# A minibinder on a PRC-barrel domain protein, substitution by substitution

A phenylalanine near the amino terminus of the target is the landmark of this site: an aromatic ring with both greasy and acidic residues in its neighborhood. The target is a PRC-barrel domain protein from Eubacteriales, and the binder is a minibinder of 75 residues. Every structure and binding effect below is a computed estimate that still needs experimental confirmation.

Target sequence: MRFSSLQCKDVINVNDGSKLGYVNDVEMDDACLCITCLVICRSSLMDYIKFFHGNQEMVLSMSQVVSIGEDVILVNI

Starting binder sequence: QITFRSIARMLQNGEAEQGLDFLRALAEKSDDPERARARVDAIEAVVASGESSSSQVREVFDSAILNHLLRILSQ

Predicted complex (target, then binder):
């Protein structure tokens, strides 16, 4: 799976069905180079929106990810 | 912690050696380390000439690490 493909997927909370946003970045452990967290923003144009309005990012641990599908990332918050 | 954004910044801000070290480590975890190393060598040459490109870093990121690491989470 490509990082750019990951950024196109909707992030959905399975507990309430709400859309949390899109992946903006990933965090990796520098010892094992494993993805540890997803950095989520409300818009896929996060850098553009942050420039004009400021926006809050949400950081989710990979342990909160239920599945990564073709169009959707399911998380359990 | 290492992010795509932080690596791209290192290559642009005179911390290129540190950024390249991270990219080489990522390339070794790819499905095709020889090809990924060649891409990092190309980035190093561009950086050495005083240029840098976040799109080239994204290509290494896309080919070297995320395909490998995200397979653990596949459905």
């Amino acid at each position: 799976m490509r990082f750019s493909s990951l950024q196109c997927k909707d992030v959905i909370n399975v507990n309430d069905g709400s859309k949390l946003g899109y992946v903006n970045d990933v965090e990796m452990d520098d010892a094992c180079l494993c993805i540890t967290c997803l950095v989520i923003c409300r818009s896929s144009l996060m850098d553009y929106i942050k420039f004009f309005h400021g926006n809050q990012e949400m950081v989710l641990s990979m342990s909160q990810v239920v599945s990564i599908g073709e169009d959707v990332i399911l998380v359990n918050i | 912690q290492i992010t795509f954004r932080s690596i791209a910044r290192m290559l642009q801000n005179g911390e290129a050696e540190q950024g390249l070290d991270f990219l080489r480590a990522l390339a070794e975890k790819s499905d095709d380390p020889e090809r990924a190393r060649a891409r990092v060598d190309a980035i190093e040459a561009v950086v050495a000439s005083g240029e840098s490109s976040s799109s080239q870093v994204r290509e290494v990121f896309d080919s070297a690490i995320l395909n490998h690491l995200l397979r653990i989470l596949s459905q």

The landmark is target Phe3. In the starting model, binder Phe4 and Phe61 pack against it, and binder Asp62 sits beside it, paired with target Arg2. Along the neighboring strand, binder Arg5 forms salt bridges with target Asp25 and Glu57, while binder Leu26 rests on target Met28. The binder's first three residues run past target Glu27 and Met28, and the far end of its last helix reaches target Ile35 and Ile68. Each round below applies one or more substitutions to the parent, the best design so far. Before reading each outcome, try to guess it from the chemistry.

Round 1. The substitutions are F4Y/R5M, at the start of the binder's first helix. Phe4 packs on target Phe3, and its backbone hydrogen-bonds to Asp25. Arg5 pairs with the acidic Asp25 and Glu57, though it also lies near the like-charged Lys50. With F4Y/R5M applied, binding to the target is presumably reduced, so the parent is unchanged. The model gives no trustworthy placement for either new side chain. A likely reason is that methionine has no charge to offer the two acids.

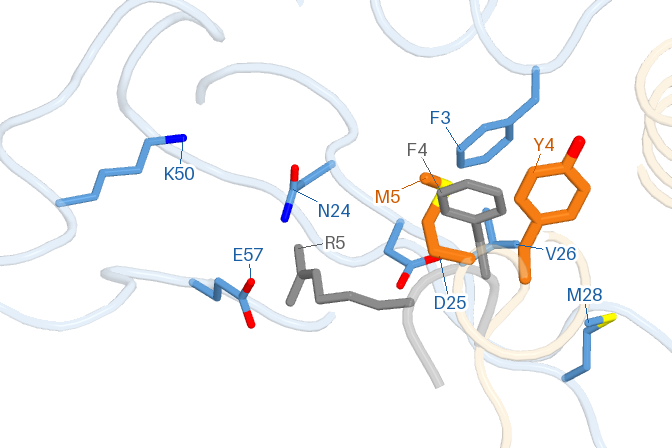
Close-up of R5M and F4Y, with the old side chains in gray, the new ones in orange and target residues including Phe3, Asp25, Lys50 and Glu57 in blue. Throughout, dashed lines are the polar contacts of just the one model drawn; some don't hold up in repeat predictions, and the text doesn't count them.

Round 2. Q1M/T3V/F4N/R5E changes four residues at the binder's leading end. Gln1 and Thr3 both pack on target Glu27; Phe4 and Arg5 have the roles just described. The Q1M/T3V/F4N/R5E variant is predicted to engage the target less strongly than the parent does, and it is set aside. None of the four new residues has a dependable modelled position. Glu5 probably hurts by putting a negative charge where the target is already negative, but the four effects are not separated.

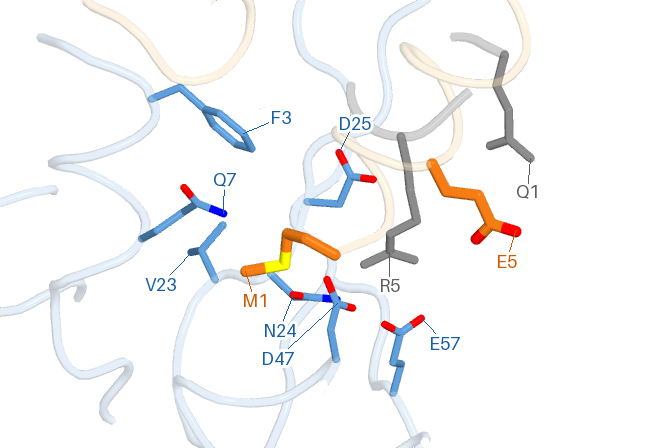
Close-up of Q1M and R5E, laid onto the earlier design's pose, with target residues including Asp25, Asp47 and Glu57.

Round 3. Q1E/L26K/D62P/L69D is spread across the interface. Gln1 touches target Glu27, Leu26 packs on Met28, and Leu69 packs on Ile35. Asp62 does the most: it forms a salt bridge with Arg2 and hydrogen-bonds to Ser4 and to the backbone of Phe3 and Ser4. Predicted binding after Q1E/L26K/D62P/L69D is on par with that of the parent, which stays in place. The new contacts cannot be read with confidence, and nothing in the old ones explains why losing Asp62 costs so little here.

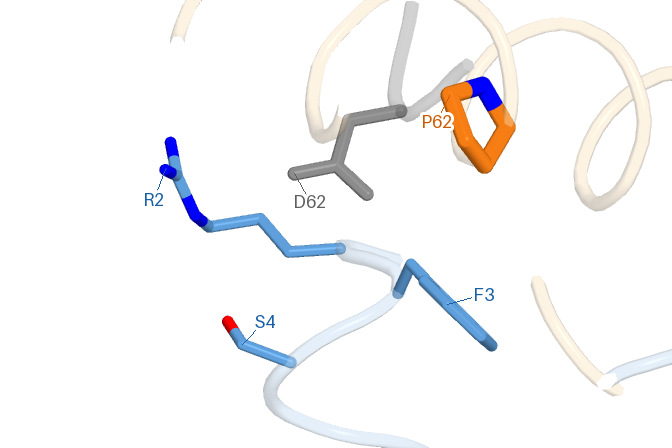
Close-up of D62P, with target residues Arg2, Phe3 and Ser4.

Round 4. L26Q is a single substitution in the binder's second helix, where Leu26 packs on target Met28. With L26Q, the binder appears, by prediction, to bind the target less tightly, and the parent stands. Where Gln26 settles is unclear. A polar amide is plausibly a poorer partner for Met28 than a greasy side chain, though the lysine tolerated here in company in round 3 keeps that reading tentative.

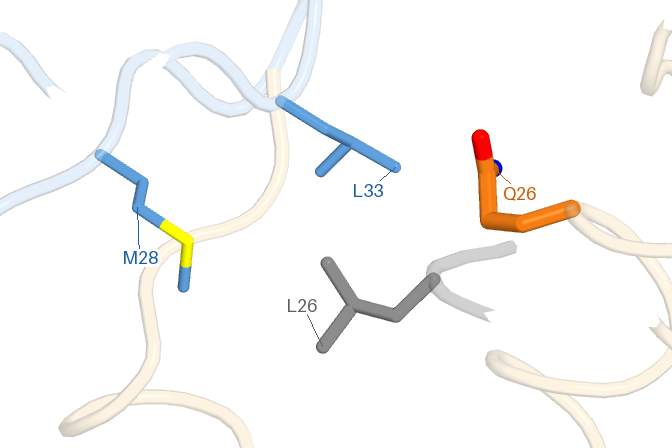
Close-up of L26Q, laid onto the earlier design's pose, with target residues Met28 and Leu33.

Round 5. R5Y/L26M/L69I/Q75N replaces the arginine that pairs with target Asp25 and Glu57, the leucine on Met28, the leucine on Ile35, and a terminal glutamine with no steady target contact. In simulations of the complex, the R5Y/L26M/L69I/Q75N variant is predicted to bind less favorably than the parent, so none of it is kept. The new side chains are not reliably placed. Tyr5 is uncharged, which may again leave the two acids without a partner.

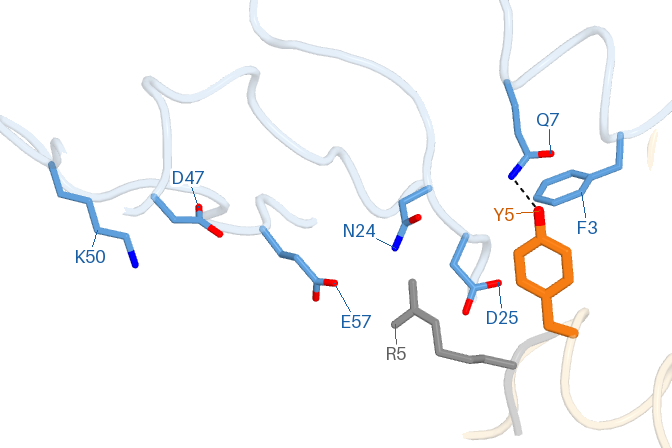
Close-up of R5Y, with target residues including Asp25, Asp47, Lys50 and Glu57.

Round 6. Q1N/F4Y/R5K/N67S makes gentler changes. Gln1 packs on target Glu27, Phe4 on Phe3, and Arg5 pairs with Asp25 and Glu57; Asn67, in the last helix, has no steady contact. With Q1N/F4Y/R5K/N67S applied, binding to the target is presumably maintained, and the parent is retained. The model leaves the new contacts uncertain. The result fits the chemistry preserved: Lys5 keeps the positive charge and Tyr4 keeps an aromatic ring.

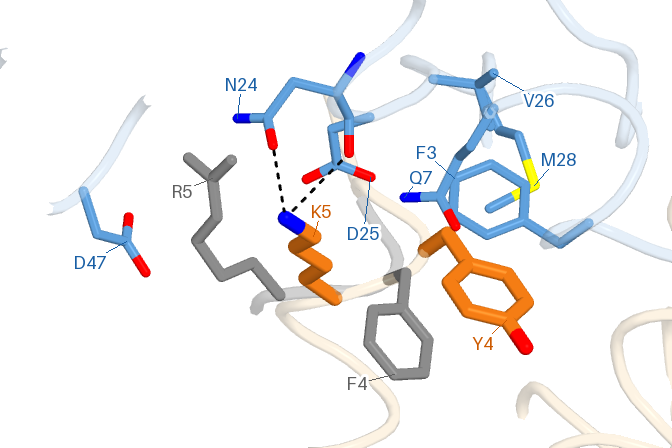
Close-up of R5K and F4Y, with target residues including Phe3, Asp25, Val26 and Met28.

Round 7. T3M/A25L/R58T/L70V touches both the leading loop and the helices. Thr3 packs on target Glu27, Ala25 only grazes Leu33, Arg58 hydrogen-bonds to Gln7, and Leu70 has no steady contact. The T3M/A25L/R58T/L70V variant is predicted to engage the target less strongly than the parent does, and it is dropped. No new contact is resolved well enough to describe. One candidate reason is Met3, a bulkier, greasy side chain beside a charged glutamate.

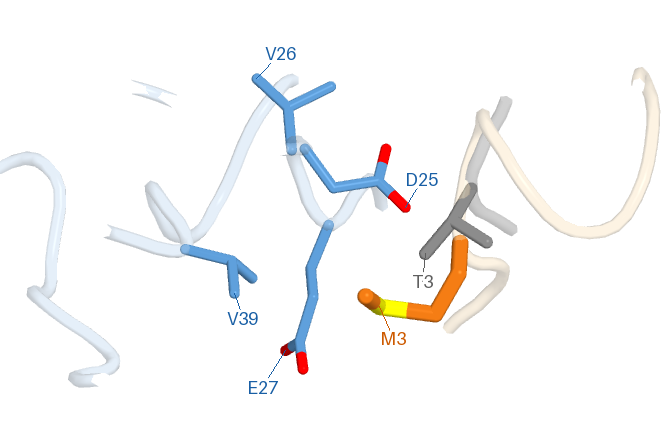
Close-up of T3M, with target residues Asp25, Val26, Glu27 and Val39.

Round 8. T3Y/R5Y/A25W/L66A brings in three large aromatic residues and trims one leucine. Thr3 packs on target Glu27, Arg5 pairs with Asp25 and Glu57, Ala25 brushes Leu33, and Leu66 lightly meets Met1 and Arg2. Predicted binding after T3Y/R5Y/A25W/L66A is worse than that of the parent, which is kept. The modelled positions are too uncertain to interpret. Loss of the positive charge at position 5 is a reasonable suspect, as in the earlier rounds that removed it.

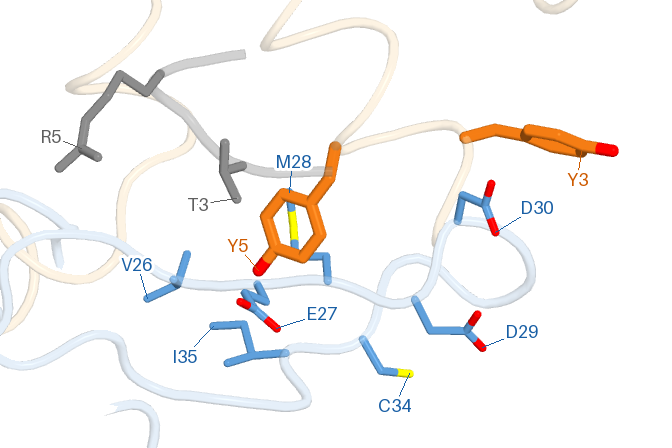
Close-up of R5Y and T3Y, laid onto the earlier design's pose, with target residues including Glu27, Met28, Asp29 and Asp30.

Round 9. Q1S/A25V/L26V/N67Y alters Gln1 on target Glu27, Ala25 at the edge of Leu33, Leu26 on Met28, and the uncommitted Asn67. With Q1S/A25V/L26V/N67Y, the binder appears, by prediction, to bind the target just as tightly, so the parent does not change. This time the contacts are visible. Ser1 still packs on Glu27, Val26 moves over to Leu33, and Tyr67 packs on Met1 and shares a backbone hydrogen bond with it. Meanwhile Arg5 loses its salt bridge with Asp25. Gains and losses may simply offset each other.

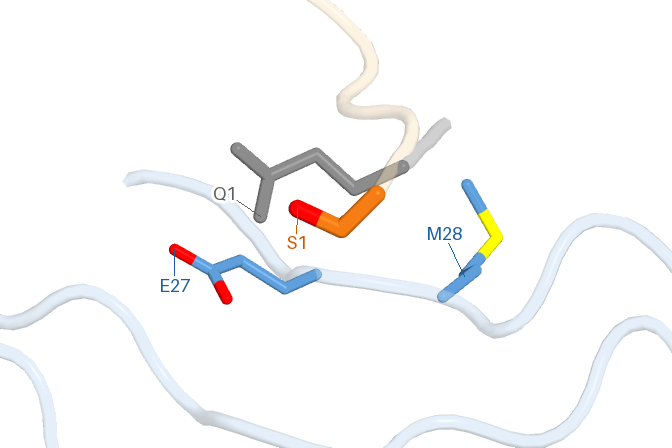
Close-up of Q1S, with target residues Glu27 and Met28.

Round 10. L26I is a lone substitution that exchanges one greasy side chain for another of the same size, at the position packing on target Met28. In simulations of the complex, the L26I variant is predicted to bind more favorably than the parent, and it becomes the new parent, with Ile26 carried forward. Ile26 still packs on Met28, while Arg5 loses its salt bridge with Asp25. The listed contacts do not explain the gain; a better fit of the branched side chain is only a possibility.

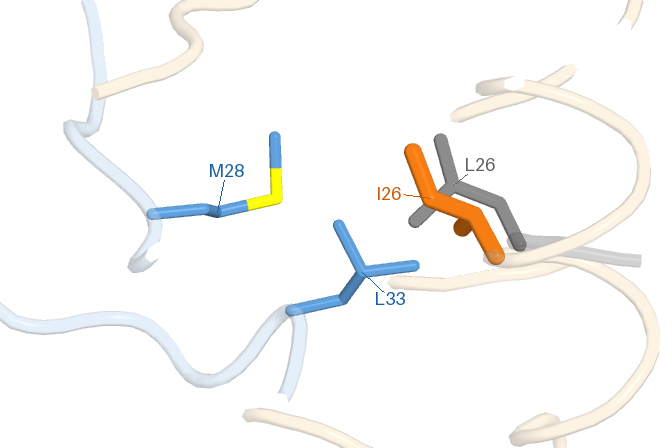
Close-up of L26I, with target residues Met28 and Leu33.

Round 11. K29R/R58E is built on the Ile26 parent. Lys29 packs on target Leu33, and Arg58 hydrogen-bonds to Gln7. With K29R/R58E applied, binding to the target is presumably reduced, and the parent holds. Neither new side chain has a dependable position. Arg29 keeps the positive charge, so a change of charge there cannot be the cause, and the contacts do not settle what is.

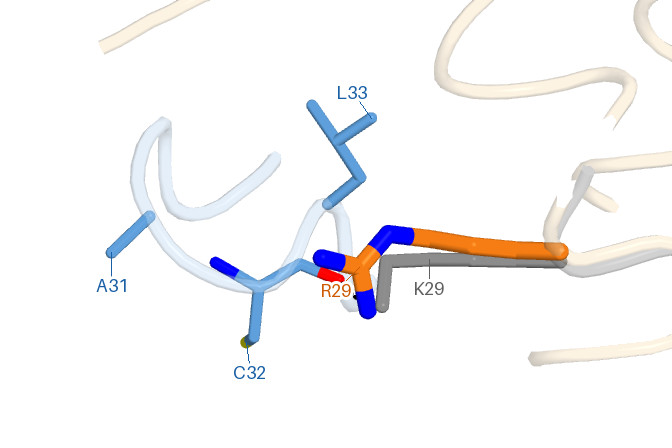
Close-up of K29R, with target residues Ala31, Cys32 and Leu33.

Round 12. F4R/R58K replaces the aromatic residue packed on target Phe3 and the arginine bonded to Gln7. The F4R/R58K variant is predicted to engage the target far less strongly than the parent does, and it is rejected. The model does not place the new residues reliably. Arg4 probably gives up good greasy contact with Phe3 in exchange for a charge, though R58K may contribute.

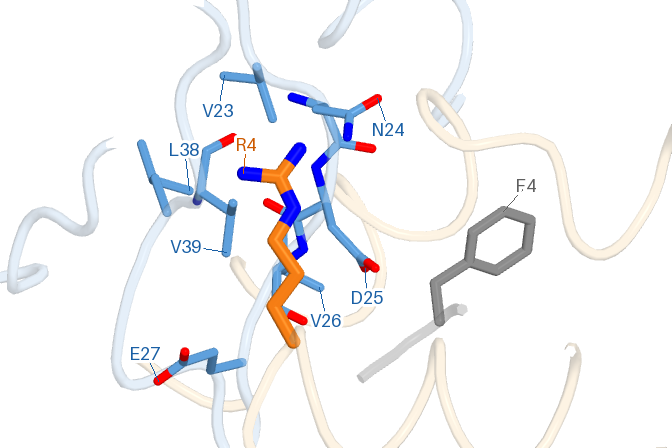
Close-up of F4R, laid onto the earlier design's pose, with target residues including Asp25, Val26, Glu27 and Val39.

Round 13. F4K/L66P revisits Phe4, on target Phe3, and changes Leu66, which in this parent packs on Met1, Arg2, Phe3 and Leu6. Predicted binding after F4K/L66P is far worse than that of the parent, which remains. No new contacts can be trusted. Lys4, like Arg4 before it, puts a charge in place of an aromatic ring, a plausible cause; the proline's share is unknown.

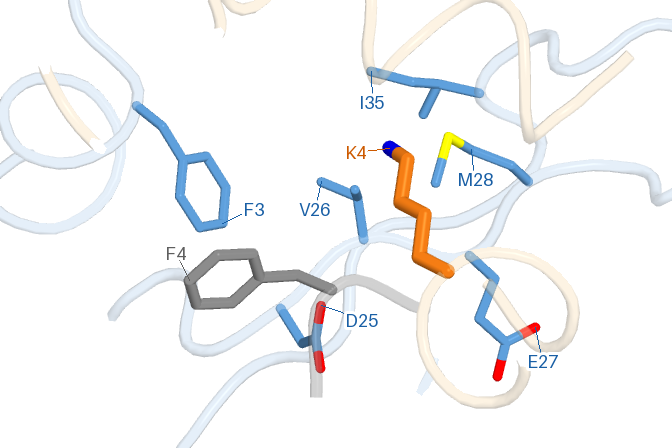
Close-up of F4K, laid onto the earlier design's pose, with target residues including Phe3, Asp25, Glu27 and Met28.

Round 14. I2H/F61A/D62W/L66W reworks the loop and the last helix. Ile2 packs on target Met28 and Asp30 and forms backbone hydrogen bonds with both. Phe61 packs on Phe3, Val26 and Met28; Asp62 hydrogen-bonds to the backbone of Phe3 and Ser4; Leu66 covers Met1, Arg2, Phe3 and Leu6. With I2H/F61A/D62W/L66W, the binder appears, by prediction, to bind the target far less tightly, and the parent is kept. The new arrangement is unclear. Shrinking Phe61 to alanine likely strips away much greasy contact, but four changes share the result.

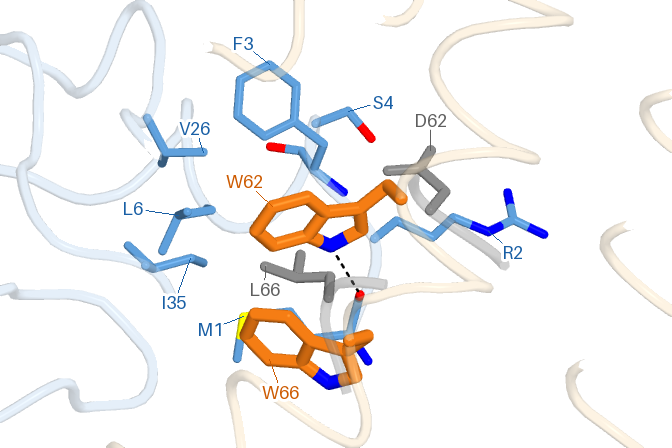
Close-up of D62W and L66W, with target residues including Met1, Arg2, Phe3 and Leu6.

Round 15. A25R is a single substitution, placing a long charged side chain where Ala25 only grazes target Leu33. In simulations of the complex, the A25R variant is predicted to bind about as favorably as the parent, so it is not carried forward. Arg25 packs on Leu33 and hydrogen-bonds to the backbone of Asp30 and Ala31. Holding a long, flexible side chain still may cost roughly what these contacts return.

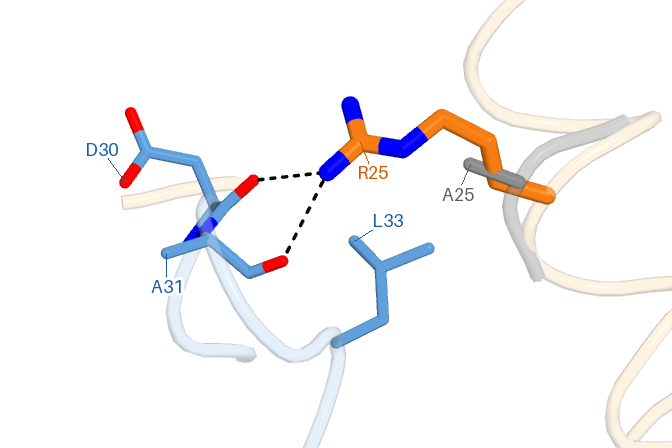
Close-up of A25R, with target residues Asp30, Ala31 and Leu33.

Round 16. T3S/I72Q trims Thr3, which packs on target Glu27, and makes position 72 polar, where Ile72 has no steady contact. With T3S/I72Q applied, binding to the target is presumably greatly enhanced, and both substitutions join Ile26 in the new parent. The whole binder shifts on the target. Ser3 hydrogen-bonds to Asp25 and still packs on Glu27, Gln72 just reaches Cys34 and Ile35, and Phe4 gains contacts with Val26 and Met28. A small hydroxyl side chain plausibly suits this acidic edge, though the two substitutions are not separated.

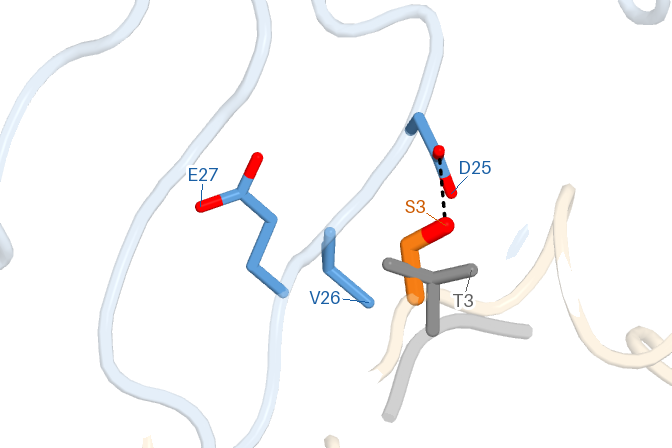
Close-up of T3S, with target residues Asp25, Val26 and Glu27.

Round 17. I2P/K29Y/R58Y/L66G starts from that shifted parent. Ile2 packs on target Met28, Lys29 packs on Leu33 and hydrogen-bonds to the backbone of Cys32, Arg58 now lies on Tyr48 and Phe51, and Leu66 has no steady contact. The I2P/K29Y/R58Y/L66G variant is predicted to engage the target far more strongly than the parent does, and all four substitutions are carried forward. The binder shifts again. Pro2 packs on Met28, Asp30 and Leu33 and keeps the backbone bond with Met28. Tyr58 packs on Phe3 and Gln7 and hydrogen-bonds to Gln7, while Tyr29 and Gly66 make only light contact. An aromatic ring at position 58 is probably a good partner for Phe3, but the credit is shared.

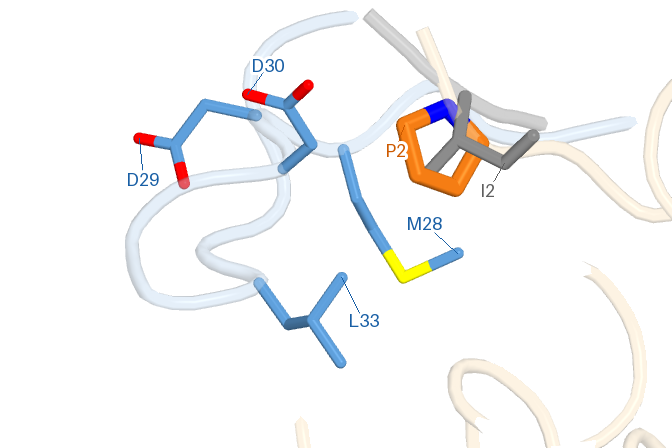
Close-up of I2P, with target residues Met28, Asp29, Asp30 and Leu33.

Round 18. I43V/R71P alters two residues, in the third and last helices, that have no steady contact with the target. Predicted binding after I43V/R71P is far worse than that of the parent, which stands. Neither new residue touches the target either, yet Pro2 loses Leu33, Tyr58 loses its packing on Gln7, and Phe61 loses Phe3. Proline fits poorly inside a helix, so R71P may disturb the helix that carries much of the interface.

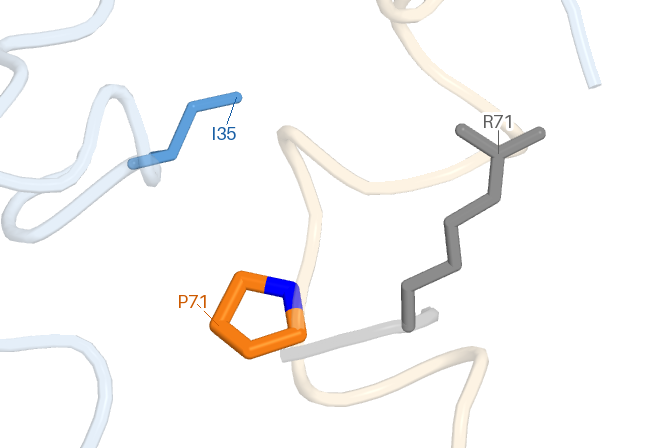
Close-up of R71P, with the old binder laid onto the new pose and target residue Ile35.

The best design is therefore the round 17 variant, which carries I2P, T3S, L26I, K29Y, R58Y, L66G and I72Q and is predicted to bind far better than the starting design.

Final binder sequence: QPSFRSIARMLQNGEAEQGLDFLRAIAEYSDDPERARARVDAIEAVVASGESSSSQVYEVFDSAIGNHLLRQLSQ

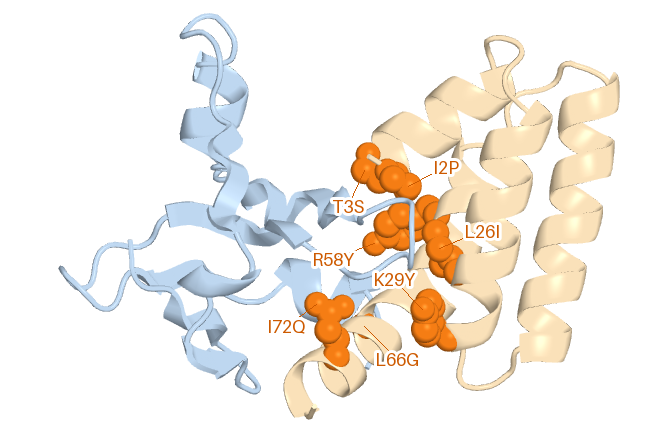
The whole final complex, with the target in pale blue, the binder in pale orange and the side chains that differ from the start as orange spheres.

What does this target want from a binder? Around target Phe3, the predictions favor aromatic side chains at binder positions 4, 58 and 61. At position 4, tyrosine is tolerated in one combination, whereas both variants with a positive charge there fare far worse. Tyrosine at 58 arrives with a large gain, while threonine, glutamate and lysine there all appear in losing combinations. Nearby, Asp62 binds the backbone of Phe3 and Ser4 in the final model, but the tolerated D62P combination leaves its importance in doubt.

The acidic edge formed by target Asp25, Glu27 and Glu57 seems to favor a positive charge at position 5: lysine is tolerated, while methionine, glutamate and tyrosine appear only in weaker variants. Position 3 seems to prefer a small hydroxyl side chain, serine, over valine, methionine or tyrosine, although every one of these was tested in company.

Target Met28 favors a greasy residue at position 26. Here the evidence is cleanest, since isoleucine helps and glutamine hurts, by prediction, when each is changed alone. Proline at position 2 reaches the same methionine and Leu33, as part of a winning group.

Finally, more contacts do not guarantee a predicted gain, as A25R shows, and residues away from the target may still matter. The predictions advise against charge at position 4, negative or uncharged residues at position 5, and, with less certainty, proline at position 71 in the last helix.